Target, a RadC-like JAB domain-containing protein from Stakelama: MQPTLRACNDVRMIALAGIVPDPGTLPHFFAPLARARKELAVFAYRNRRGMLIGLRHCHGGLDETILPLRSVVRDALALNAASIMIAHNHPSGMSQPSKADCETTRLIARTLRPIGLWLADHWVVGREDSSSFLALGLL

Starting binder, an antibody Fv: VH: QVQLVQSGAEVKKPGASVKVSCKASGYTFTEYAIHWVRQAPGQGLEWMGWILPELGFTNFAQIFQGRVTLTRDTSISTAYMDLNRLKSDDTAVYYCARFSYTESGRRSLFMDVWGAGTTVTVSS VL: DIQMTQSPSSLSASVGDRVTITCQASQDIDSDLNWYQQQPGKAPKLLIYDASTLHTGVPSRFSGSGSGTDFTFTISSLQPEDIGTYYCQQYENGYTFGGGTKLEIK

Modelled complex:
């Protein structure tokens, strides 16, 4: 299944270096998502040491799963990534993972594992608080 | 044609804060990271952090964590660096630089355009 | 953290001389190394990226080589305008500059 061309392909991957927080720790890194008016997803690519090596953000539809797996796989291979960390927001500002969030996260993790890329965590960033899939036992 | 124009020199007392601006022109501001690098008198270059202007993601060198804030205003293509709780050893020239990379089969990361620098002097 | 050690810290040479500056990384950085020039009173300027690739508009007298931990920057025939300080910078893990090499013309 192909991701929608409009949602993800409008935003390029940016290669860079940096620090992203450990899984299960509320990351200040993702704080900009708390103020977003539309649903956005962010993919932070990490090397074997857990350091940031690239970033992509994607626009999502309200009731549609936007699954940019082809782009994520391309980015990960180009960067020689070891893992990813995902964050997204709900325009409502609520941080509770939806049923669709759980299904999409499971699909992403299963798709990436055979190519040696693991999902380190998925954060749902809200206005008041944030939820970690790892901390909730949903990975 | 690509340019980064920085704000003027600042003189501050210890404990104060400073805000340095970096206005970009000649390219699409939201497509490139802006890095901040400082240089104390007679010393080498020290990386401070970067900002991704479109959504405002930031990253910092560990020694600056908690003291540096990076922001931007995309409507005027301007990045800002705020440094608080200034000490005399924060006296330096502060540079902004545009970050670029190549998409050829290797991740090549470099700072291809630099501002002229902003001198910040911290003295009692 | 990756430490970058530059040698020498300063150097005097005559116009026309071949100048060599070295940079050593504390661990393998593949070819993730840049060279910058900073002329007196000016901002740094990118010369070489990816260890050996000349940036657009940089004169061919400048070159870089090396991979892993040991890197070399060369000016084949020194010109008066080459005065300044030269910095290596790794980007394999974070961003770290070397200590600089101050180049003076005799």
């Amino acid at each position: 299944m192909q991701p929608t061309l409009r949602a993800c392909n409008d935003v390029r991957m940016i290669a860079l270096a940096g620090i992203v927080p450990d899984p299960g720790t509320l990351p200040h890194f993702f704080a900009p998502l708390a103020r977003a008016r539309k649903e956005l997803a962010v993919f932070a690519y990490r090397n074997r040491r857990g350091m940031l090596i690239g970033l992509r953000h994607c626009h999502g539809g309200l009731d549609e799963t936007i699954l940019p797996l082809r782009s994520v796989v391309r980015d990960a291979l180009a960067l020689n990534a070891a893992s990813i960390m995902i964050a997204h927001n709900h325009p409502s500002g609520m941080s509770q993972p939806s049923k669709a969030d759980c299904e999409t996260t499971r699909l992403i993790a299963r798709t990436l594992r055979p190519i040696g890329l693991w999902l380190a965590d998925h954060w749902v960033v809200g206005r008041e608080d944030s939820s970690s899939f790892l901390a909730l036992g949903l990975l | 044609q690509v340019q980064l124009v920085q704000s003027g020199a600042e003189v501050k007392k210890p404990g104060a804060s400073v805000k340095v601006s970096c206005k970009a022109s000649g390219y699409t501001f939201t497509e490139y990271a802006i890095h901040w690098v400082r240089q104390a008198p007679g010393q080498g270059l020290e990386w401070m952090g970067w900002i991704l202007p479109e959504l405002g993601f930031t990253n910092f060198a560990q020694i600056f964590q908690g003291r540096v804030t990076l922001t931007r205003d995309t409507s005027i293509s301007t990045a800002y660096m705020d440094l608080n709780r200034l000490k005399s050893d924060d006296t330096a020239v502060y540079y902004c630089a545009r970050f670029s990379y190549t998409e050829s089969g290797r991740r090549s990361l470099f700072m291809d355009v630099w501002g002229a620098g902003t001198t910040v002097t911290v003295s009692s | 953290d990756i430490q970058m050690t530059q040698s020498p810290s300063s150097l005097s040479a005559s116009v026309g001389d071949r100048v060599t500056i070295t940079c050593q990384a504390s661990q393998d950085i593949d070819s993730d190394l840049n060279w910058y020039q900073q002329q007196p009173g000016k901002a740094p300027k990118l010369l070489i990226y990816d260890a050996s690739t000349l940036h657009t508009g940089v004169p061919s007298r400048f070159s870089g080589s090396g991979s892993g931990t040991d890197f070399t920057f060369t000016i084949s025939s020194l010109q008066p305008e080459d005065i300044g300080t030269y910095y290596c910078q790794q980007y394999e893990n974070g961003y770290t500059f070397g200590g600089g090499t101050k180049l003076e013309i005799k």

The site comprised target strand residues, including Ile14 to Leu16, the flanking loops, and helical patches around Phe29 and Leu79. Binder residues are labelled heavy or light and numbered sequentially along each chain, and unlabelled residues are the target's. All structures and effects on binding were computed from structure predictions rather than measured.

The first mutant combined heavy p.Glu31Lys/p.Arg107Lys with light p.Tyr95Leu. Heavy Glu31 had grazed Arg12 and Ile14, heavy Arg107 had packed against Ala15, Ile53 and Leu79 while hydrogen-bonding to the Leu16 backbone, and light Tyr95 had packed against Ala17 and bonded to its backbone. When these mutations were introduced, predicted affinity fell. Heavy Lys31 brought a like charge near Arg12, heavy Lys107 shifted toward Met13 and Ala78, and light Leu95 scarcely reached Ala17. Both backbone bonds were gone, which may have loosened the hold on the target strand.

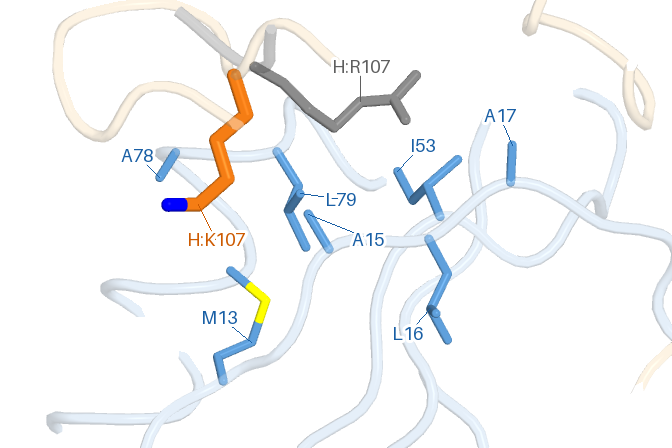
Heavy p.Arg107Lys near target Leu16, Ile53 and Leu79, with the old side chain gray, the new one orange and target residues blue. Dashes in these pictures mark polar contacts in a single prediction; the discussion ignores those that don't recur across predictions.

Light p.Gly94Asn/p.Tyr95Met altered a glycine that brushed Ala17 and the tyrosine bonded to it. The resulting binder was predicted to be tighter than the starting design and became the running best. Light Asn94 formed a backbone-to-backbone hydrogen bond with Gly18, light Met95 packed against Ala17, and light Asp28 gained a salt bridge to Arg49. Backbone pairing with the target loop may have outweighed the hydrogen bonds lost at Ala17 and Ile19.

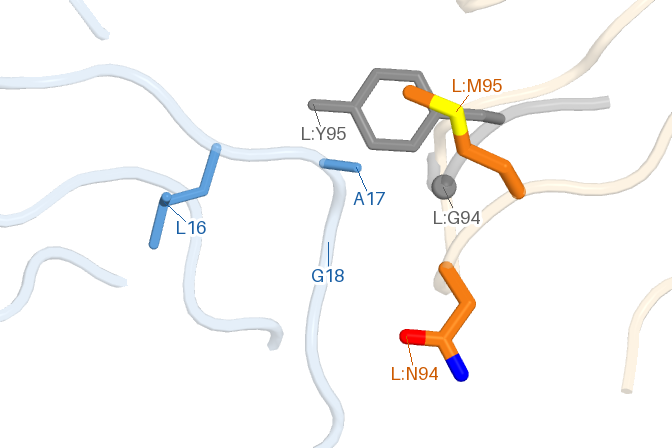
Light p.Gly94Asn/p.Tyr95Met beside target Leu16, Ala17 and Gly18.

Heavy p.Tyr101Met/p.Arg107Leu replaced a tyrosine resting on Met13 and Ala15 and the arginine bonded to Leu16. This mutant appeared to bind far more weakly in the model than the running best. No reliable pose emerged. Leucine has no side-chain donor for the Leu16 backbone, a plausible cost, although the mutations were not separated.

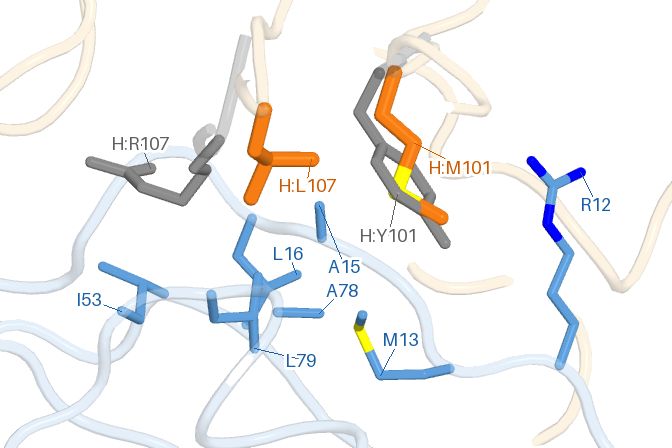
Heavy p.Tyr101Met/p.Arg107Leu with target Met13, Ala15, Leu16, Ile53 and Leu79.

Heavy p.Glu31Lys/p.Phe99Leu was paired with light p.Glu92Tyr. In the running best, heavy Glu31 formed a salt bridge with Arg12, heavy Phe99 lay against Ala17, and light Glu92 formed a salt bridge with Arg49. With these mutations in place, computed affinity dropped sharply. The model could not place the binder with confidence. Removing both salt bridges together may have contributed, but no single mutation could be blamed.

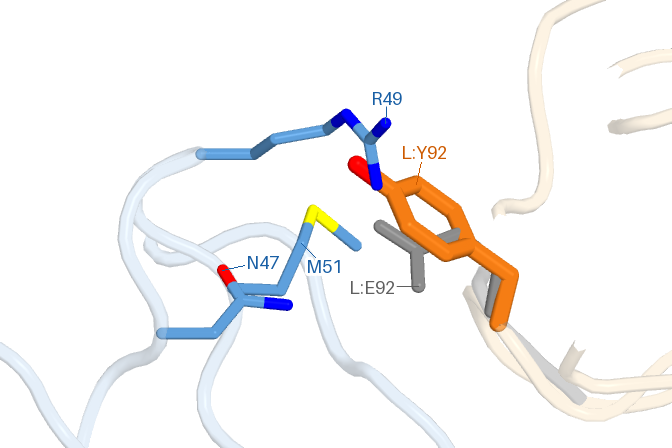
Light p.Glu92Tyr, laid onto the earlier design's pose, near target Asn47, Arg49 and Met51.

Heavy p.Arg106Tyr with light p.Asn94Leu changed an arginine at the edge of Ala78 and the asparagine paired with Gly18. The result was a much looser predicted binder than the running best. Heavy Tyr106 packed against Met13, Ala78 and Leu79, and light Leu94 kept the Gly18 bond while reaching Ile19. However, heavy Arg107 lost its bond to Leu16, and light Tyr91 lost a backbone bond to Gly18. The added hydrophobic packing may have pulled neighbouring residues out of register.

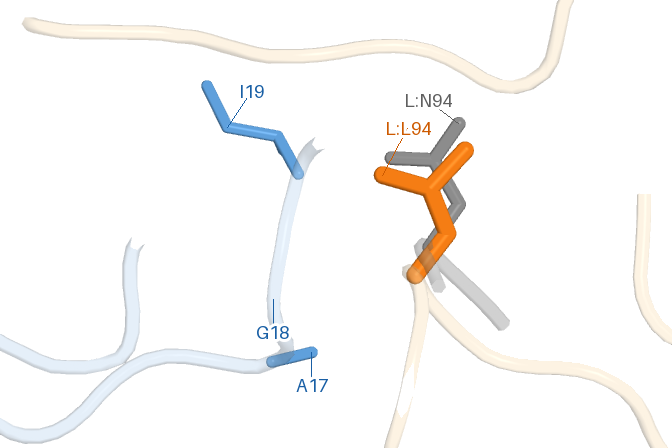
Light p.Asn94Leu beside target Ala17, Gly18 and Ile19.

Heavy p.Tyr101Ser was combined with light p.Glu92Tyr/p.Asn93Gln, giving up the tyrosine on Met13 and Ala15, the glutamate bridged to Arg49, and an asparagine against Met51. This mutant seemed to bind more strongly in the model and became the running best. Light Tyr92 packed against Arg49 and Met51, hydrogen-bonded to Arg49, and paired its backbone with Gly18. The longer light Gln93 reached Val20 as well as Met51, while heavy Ser101 made no stable contact. The broader fit apparently compensated for losing the Arg49 salt bridges, including those from light Asp28 and light Asp30. Light Tyr92 was thus unlikely to have been the sole cause of its earlier poor showing.

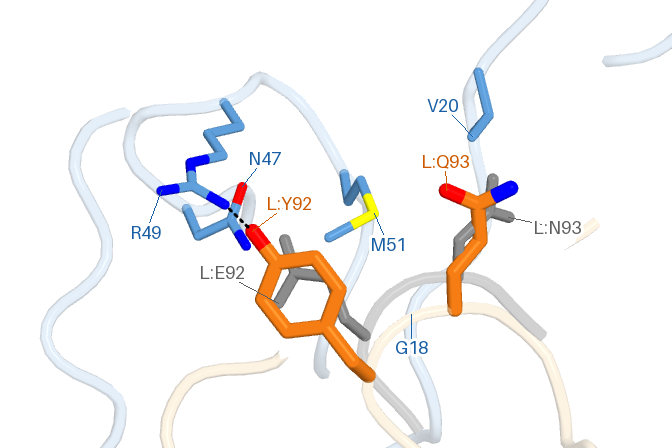
Light p.Glu92Tyr/p.Asn93Gln with target Gly18, Val20, Arg49 and Met51.

Heavy p.Phe57Val came with light p.Gln93Lys. Heavy Phe57 had nestled among Phe29, Phe30, Pro32, Leu33, Val42 and Leu55, and light Gln93 had covered Val20 and Met51. On introducing the pair, predicted affinity fell steeply. The binder adopted a different pose, with heavy Val57 against Arg70 and Val73 and light Lys93 just reaching Asn80. Valine was probably too small for the hydrophobic pocket, although placing a charge on the Val20 and Met51 surface could also have mattered.

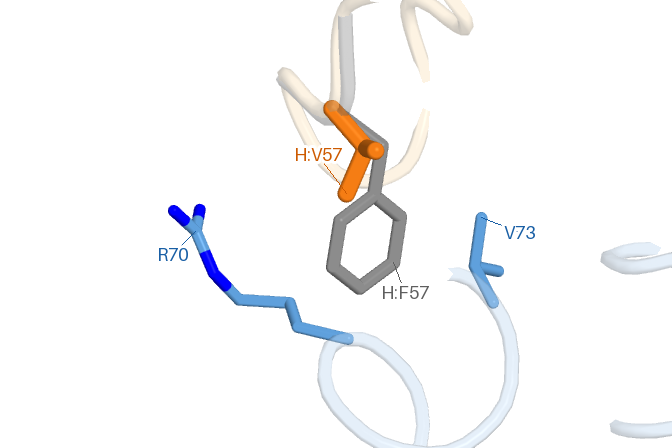
Heavy p.Phe57Val near target Arg70 and Val73, with the old binder laid onto the new pose.

Heavy p.Glu54Leu with light p.Tyr92Phe altered a glutamate lying against His57 and the tyrosine engaging Gly18, Arg49 and Met51. The resulting binder was computed to be looser than the running best. Both replacements preserved the packing, and the Gly18 bond remained, but light Phe92 had no hydroxyl to offer Arg49. That loss, or the loss of an acid beside His57, may explain the decline, despite a new backbone hydrogen bond between light Asp28 and Arg49.

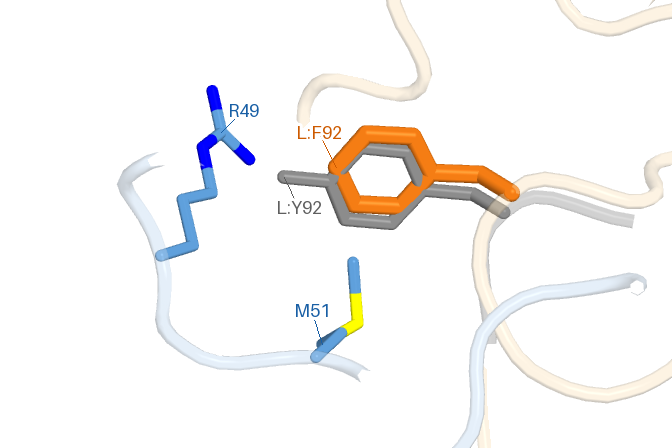
Light p.Tyr92Phe beside target Arg49 and Met51.

Heavy p.Phe99Gln replaced a ring that by now only skimmed Ala17. The mutant appeared to bind more strongly in the model and became the running best. Heavy Gln99 hydrogen-bonded to the Ala15 backbone. Nearby, heavy Ser101 gained a bond to Arg12, and heavy Thr102 bonded to the Met13 backbone and packed against Ala15. The gain belonged to this lone mutation, probably because an amide satisfied exposed target backbone and let CDR-H3 settle along it.

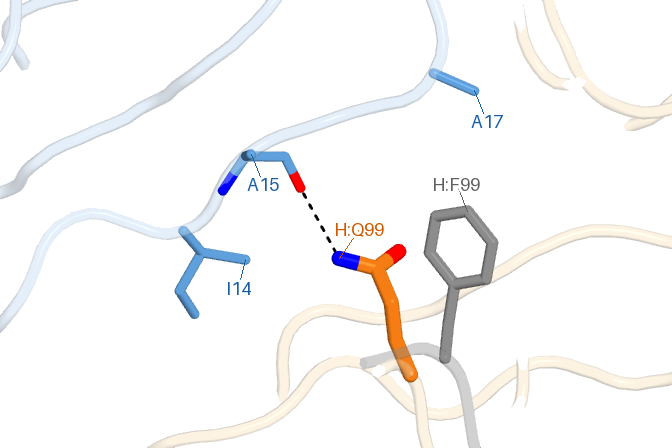
Heavy p.Phe99Gln with target Ile14, Ala15 and Ala17.

Heavy p.Leu52Arg/p.Gly105Ser changed a leucine packed on Ile14 and Leu16 and a glycine marginally touching Ala78. When both were introduced, expected affinity fell substantially. Heavy Arg52 kept Ile14 and hydrogen-bonded to His57 and the Arg12 backbone but left Leu16, while heavy Ser105 stayed peripheral. Heavy Trp50 lost Ile19 and Phe29, and heavy Phe57 lost Phe30. A long, charged side chain may have disturbed this hydrophobic cluster more than the new hydrogen bonds could repay.

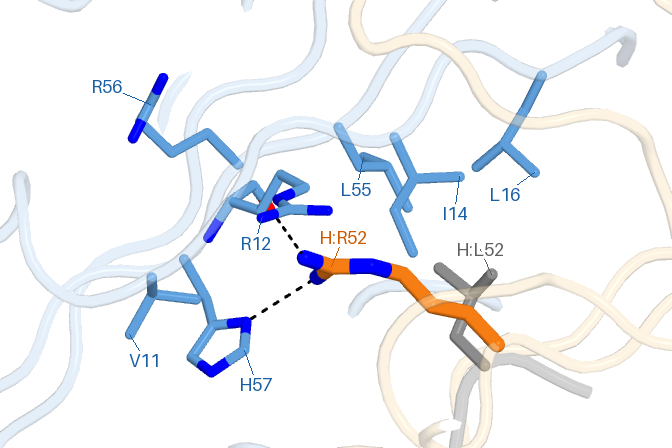
Heavy p.Leu52Arg among target Arg12, Ile14, Leu16 and His57.

Heavy p.Trp50Val with light p.Asp28Tyr replaced a tryptophan spanning Leu16, Ile19 and Phe29 and an aspartate on the fringe of Arg49. The resulting binder was predicted to be about as tight as the running best, which was retained. Heavy Val50 made no consistent contact, light Tyr28 remained marginal, and heavy Leu52 gained packing on target Leu55. The contacts did not readily explain why losing so large a ring was tolerated.

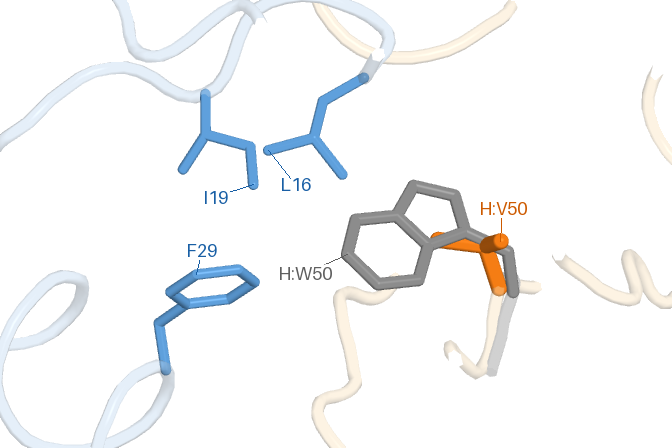
Heavy p.Trp50Val near target Leu16, Ile19 and Phe29.

Heavy p.Glu31Arg/p.Thr102Ser/p.Glu103Asp altered two glutamates bridged to Arg12 and the threonine engaging Met13 and Ala15. This mutant seemed to bind about as strongly in the model, and the running best stood. Heavy Arg31 put a like charge near Arg12, but heavy Asp103 kept its salt bridge, and heavy Ser102 bonded to the Ala15 backbone while packing on Met13 and Ile14. One acidic partner for Arg12 may have sufficed here, which cautions against blaming the earlier declines on heavy Lys31 alone.

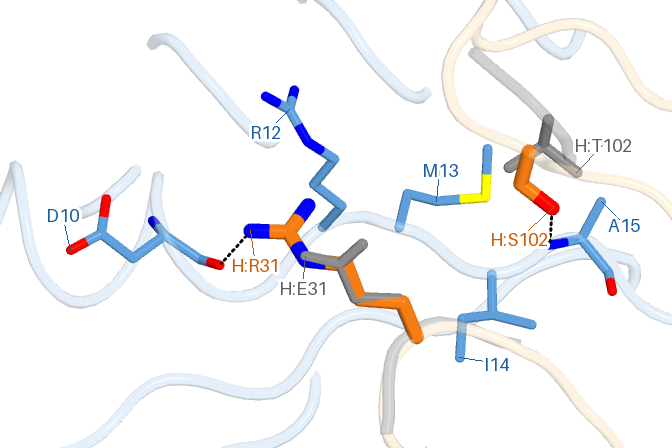
Heavy p.Glu31Arg/p.Thr102Ser with target Arg12, Met13, Ile14 and Ala15.

Heavy p.Tyr32Phe/p.Ser101Ala and light p.Tyr91Phe each removed a hydroxyl. Heavy Tyr32 had grazed Arg12, heavy Ser101 had bonded to it, and light Tyr91 had skimmed Ala17 and Gly18. With these mutations in place, predicted affinity held roughly level, and the running best was kept. Both phenylalanines stayed peripheral, heavy Ala101 had no lasting contact, and heavy Thr102 lost its Met13 bond. These hydroxyls apparently contributed little.

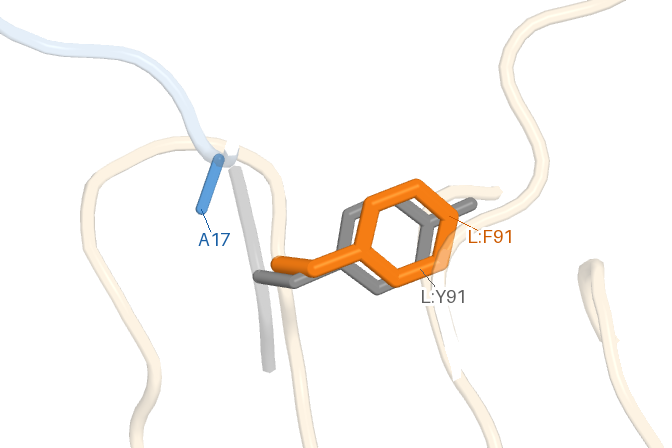
Light p.Tyr91Phe beside target Ala17.

Heavy p.Glu103Asp, evaluated alone, shortened an acid bridged to Arg12. The binder was computed to be about as tight as the running best and did not replace it. Heavy Asp103 retained the salt bridge and also packed against Arg12, suggesting that the flexible arginine could accommodate either length.

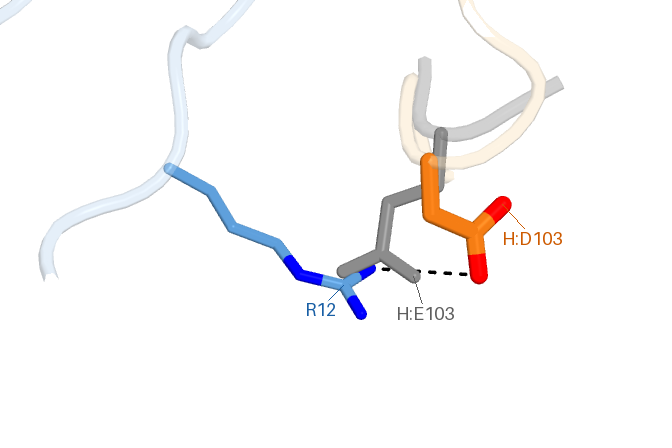
Heavy p.Glu103Asp beside target Arg12.

Heavy p.Leu52Met/p.Arg107Lys was joined by light p.Asn94Pro, replacing the leucine on Ile14 and Leu16, the arginine bonded to Leu16, and the asparagine paired with Gly18. The mutant appeared to bind less strongly in the model than the running best. Heavy Met52 exchanged Leu16 for His57, and heavy Lys107 kept Ile53 and Leu79 but lost Ala15 and the Leu16 bond. Light Pro94, which has no backbone amide hydrogen, no longer paired with Gly18. Any of these losses could have contributed.

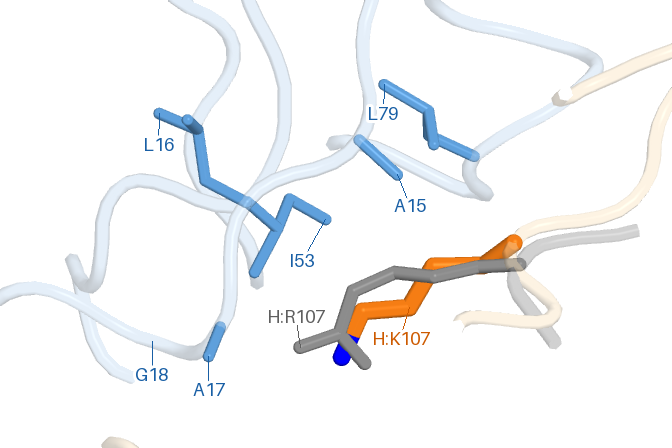
Heavy p.Arg107Lys with target Ala15, Leu16, Ile53 and Leu79.

The best design overall carried heavy p.Phe99Gln/p.Tyr101Ser and light p.Glu92Tyr/p.Asn93Gln/p.Gly94Asn/p.Tyr95Met. It had a confidently modelled interface and was predicted to bind far better than the starting design.

Final binder: VH: QVQLVQSGAEVKKPGASVKVSCKASGYTFTEYAIHWVRQAPGQGLEWMGWILPELGFTNFAQIFQGRVTLTRDTSISTAYMDLNRLKSDDTAVYYCARQSSTESGRRSLFMDVWGAGTTVTVSS VL: DIQMTQSPSSLSASVGDRVTITCQASQDIDSDLNWYQQQPGKAPKLLIYDASTLHTGVPSRFSGSGSGTDFTFTISSLQPEDIGTYYCQQYYQNMTFGGGTKLEIK

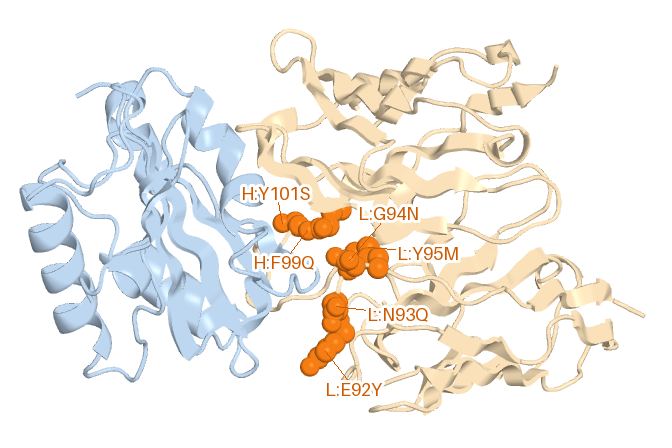
The final complex, with the target pale blue, the binder pale orange and side chains differing from the start shown as orange spheres.

The predictions favored a binder that satisfied the target backbone from Met13 to Gly18 while covering the adjacent hydrophobic surface. Glutamine at heavy 99, the only improvement isolated to one mutation, suited Ala15. Arginine at heavy 107 bonded to Leu16, and every mutant replacing it fared worse, although always alongside other changes. In the light chain, Tyr92 and Asn94 paired with Gly18, Tyr92 also offered a ring and hydroxyl to Arg49, and Gln93 and Met95 covered Val20, Met51 and Ala17.

On the hydrophobic face, the predictions favored a large aromatic at heavy 57 for the pocket around Phe29 and leucine at heavy 52 against Ile14 and Leu16. Either acid at heavy 103 served Arg12, and heavy 50 and 101 tolerated small side chains. They argued against shrinking heavy 57, charging heavy 52, placing proline at light 94, or adding hydrophobic bulk at the expense of backbone hydrogen bonds.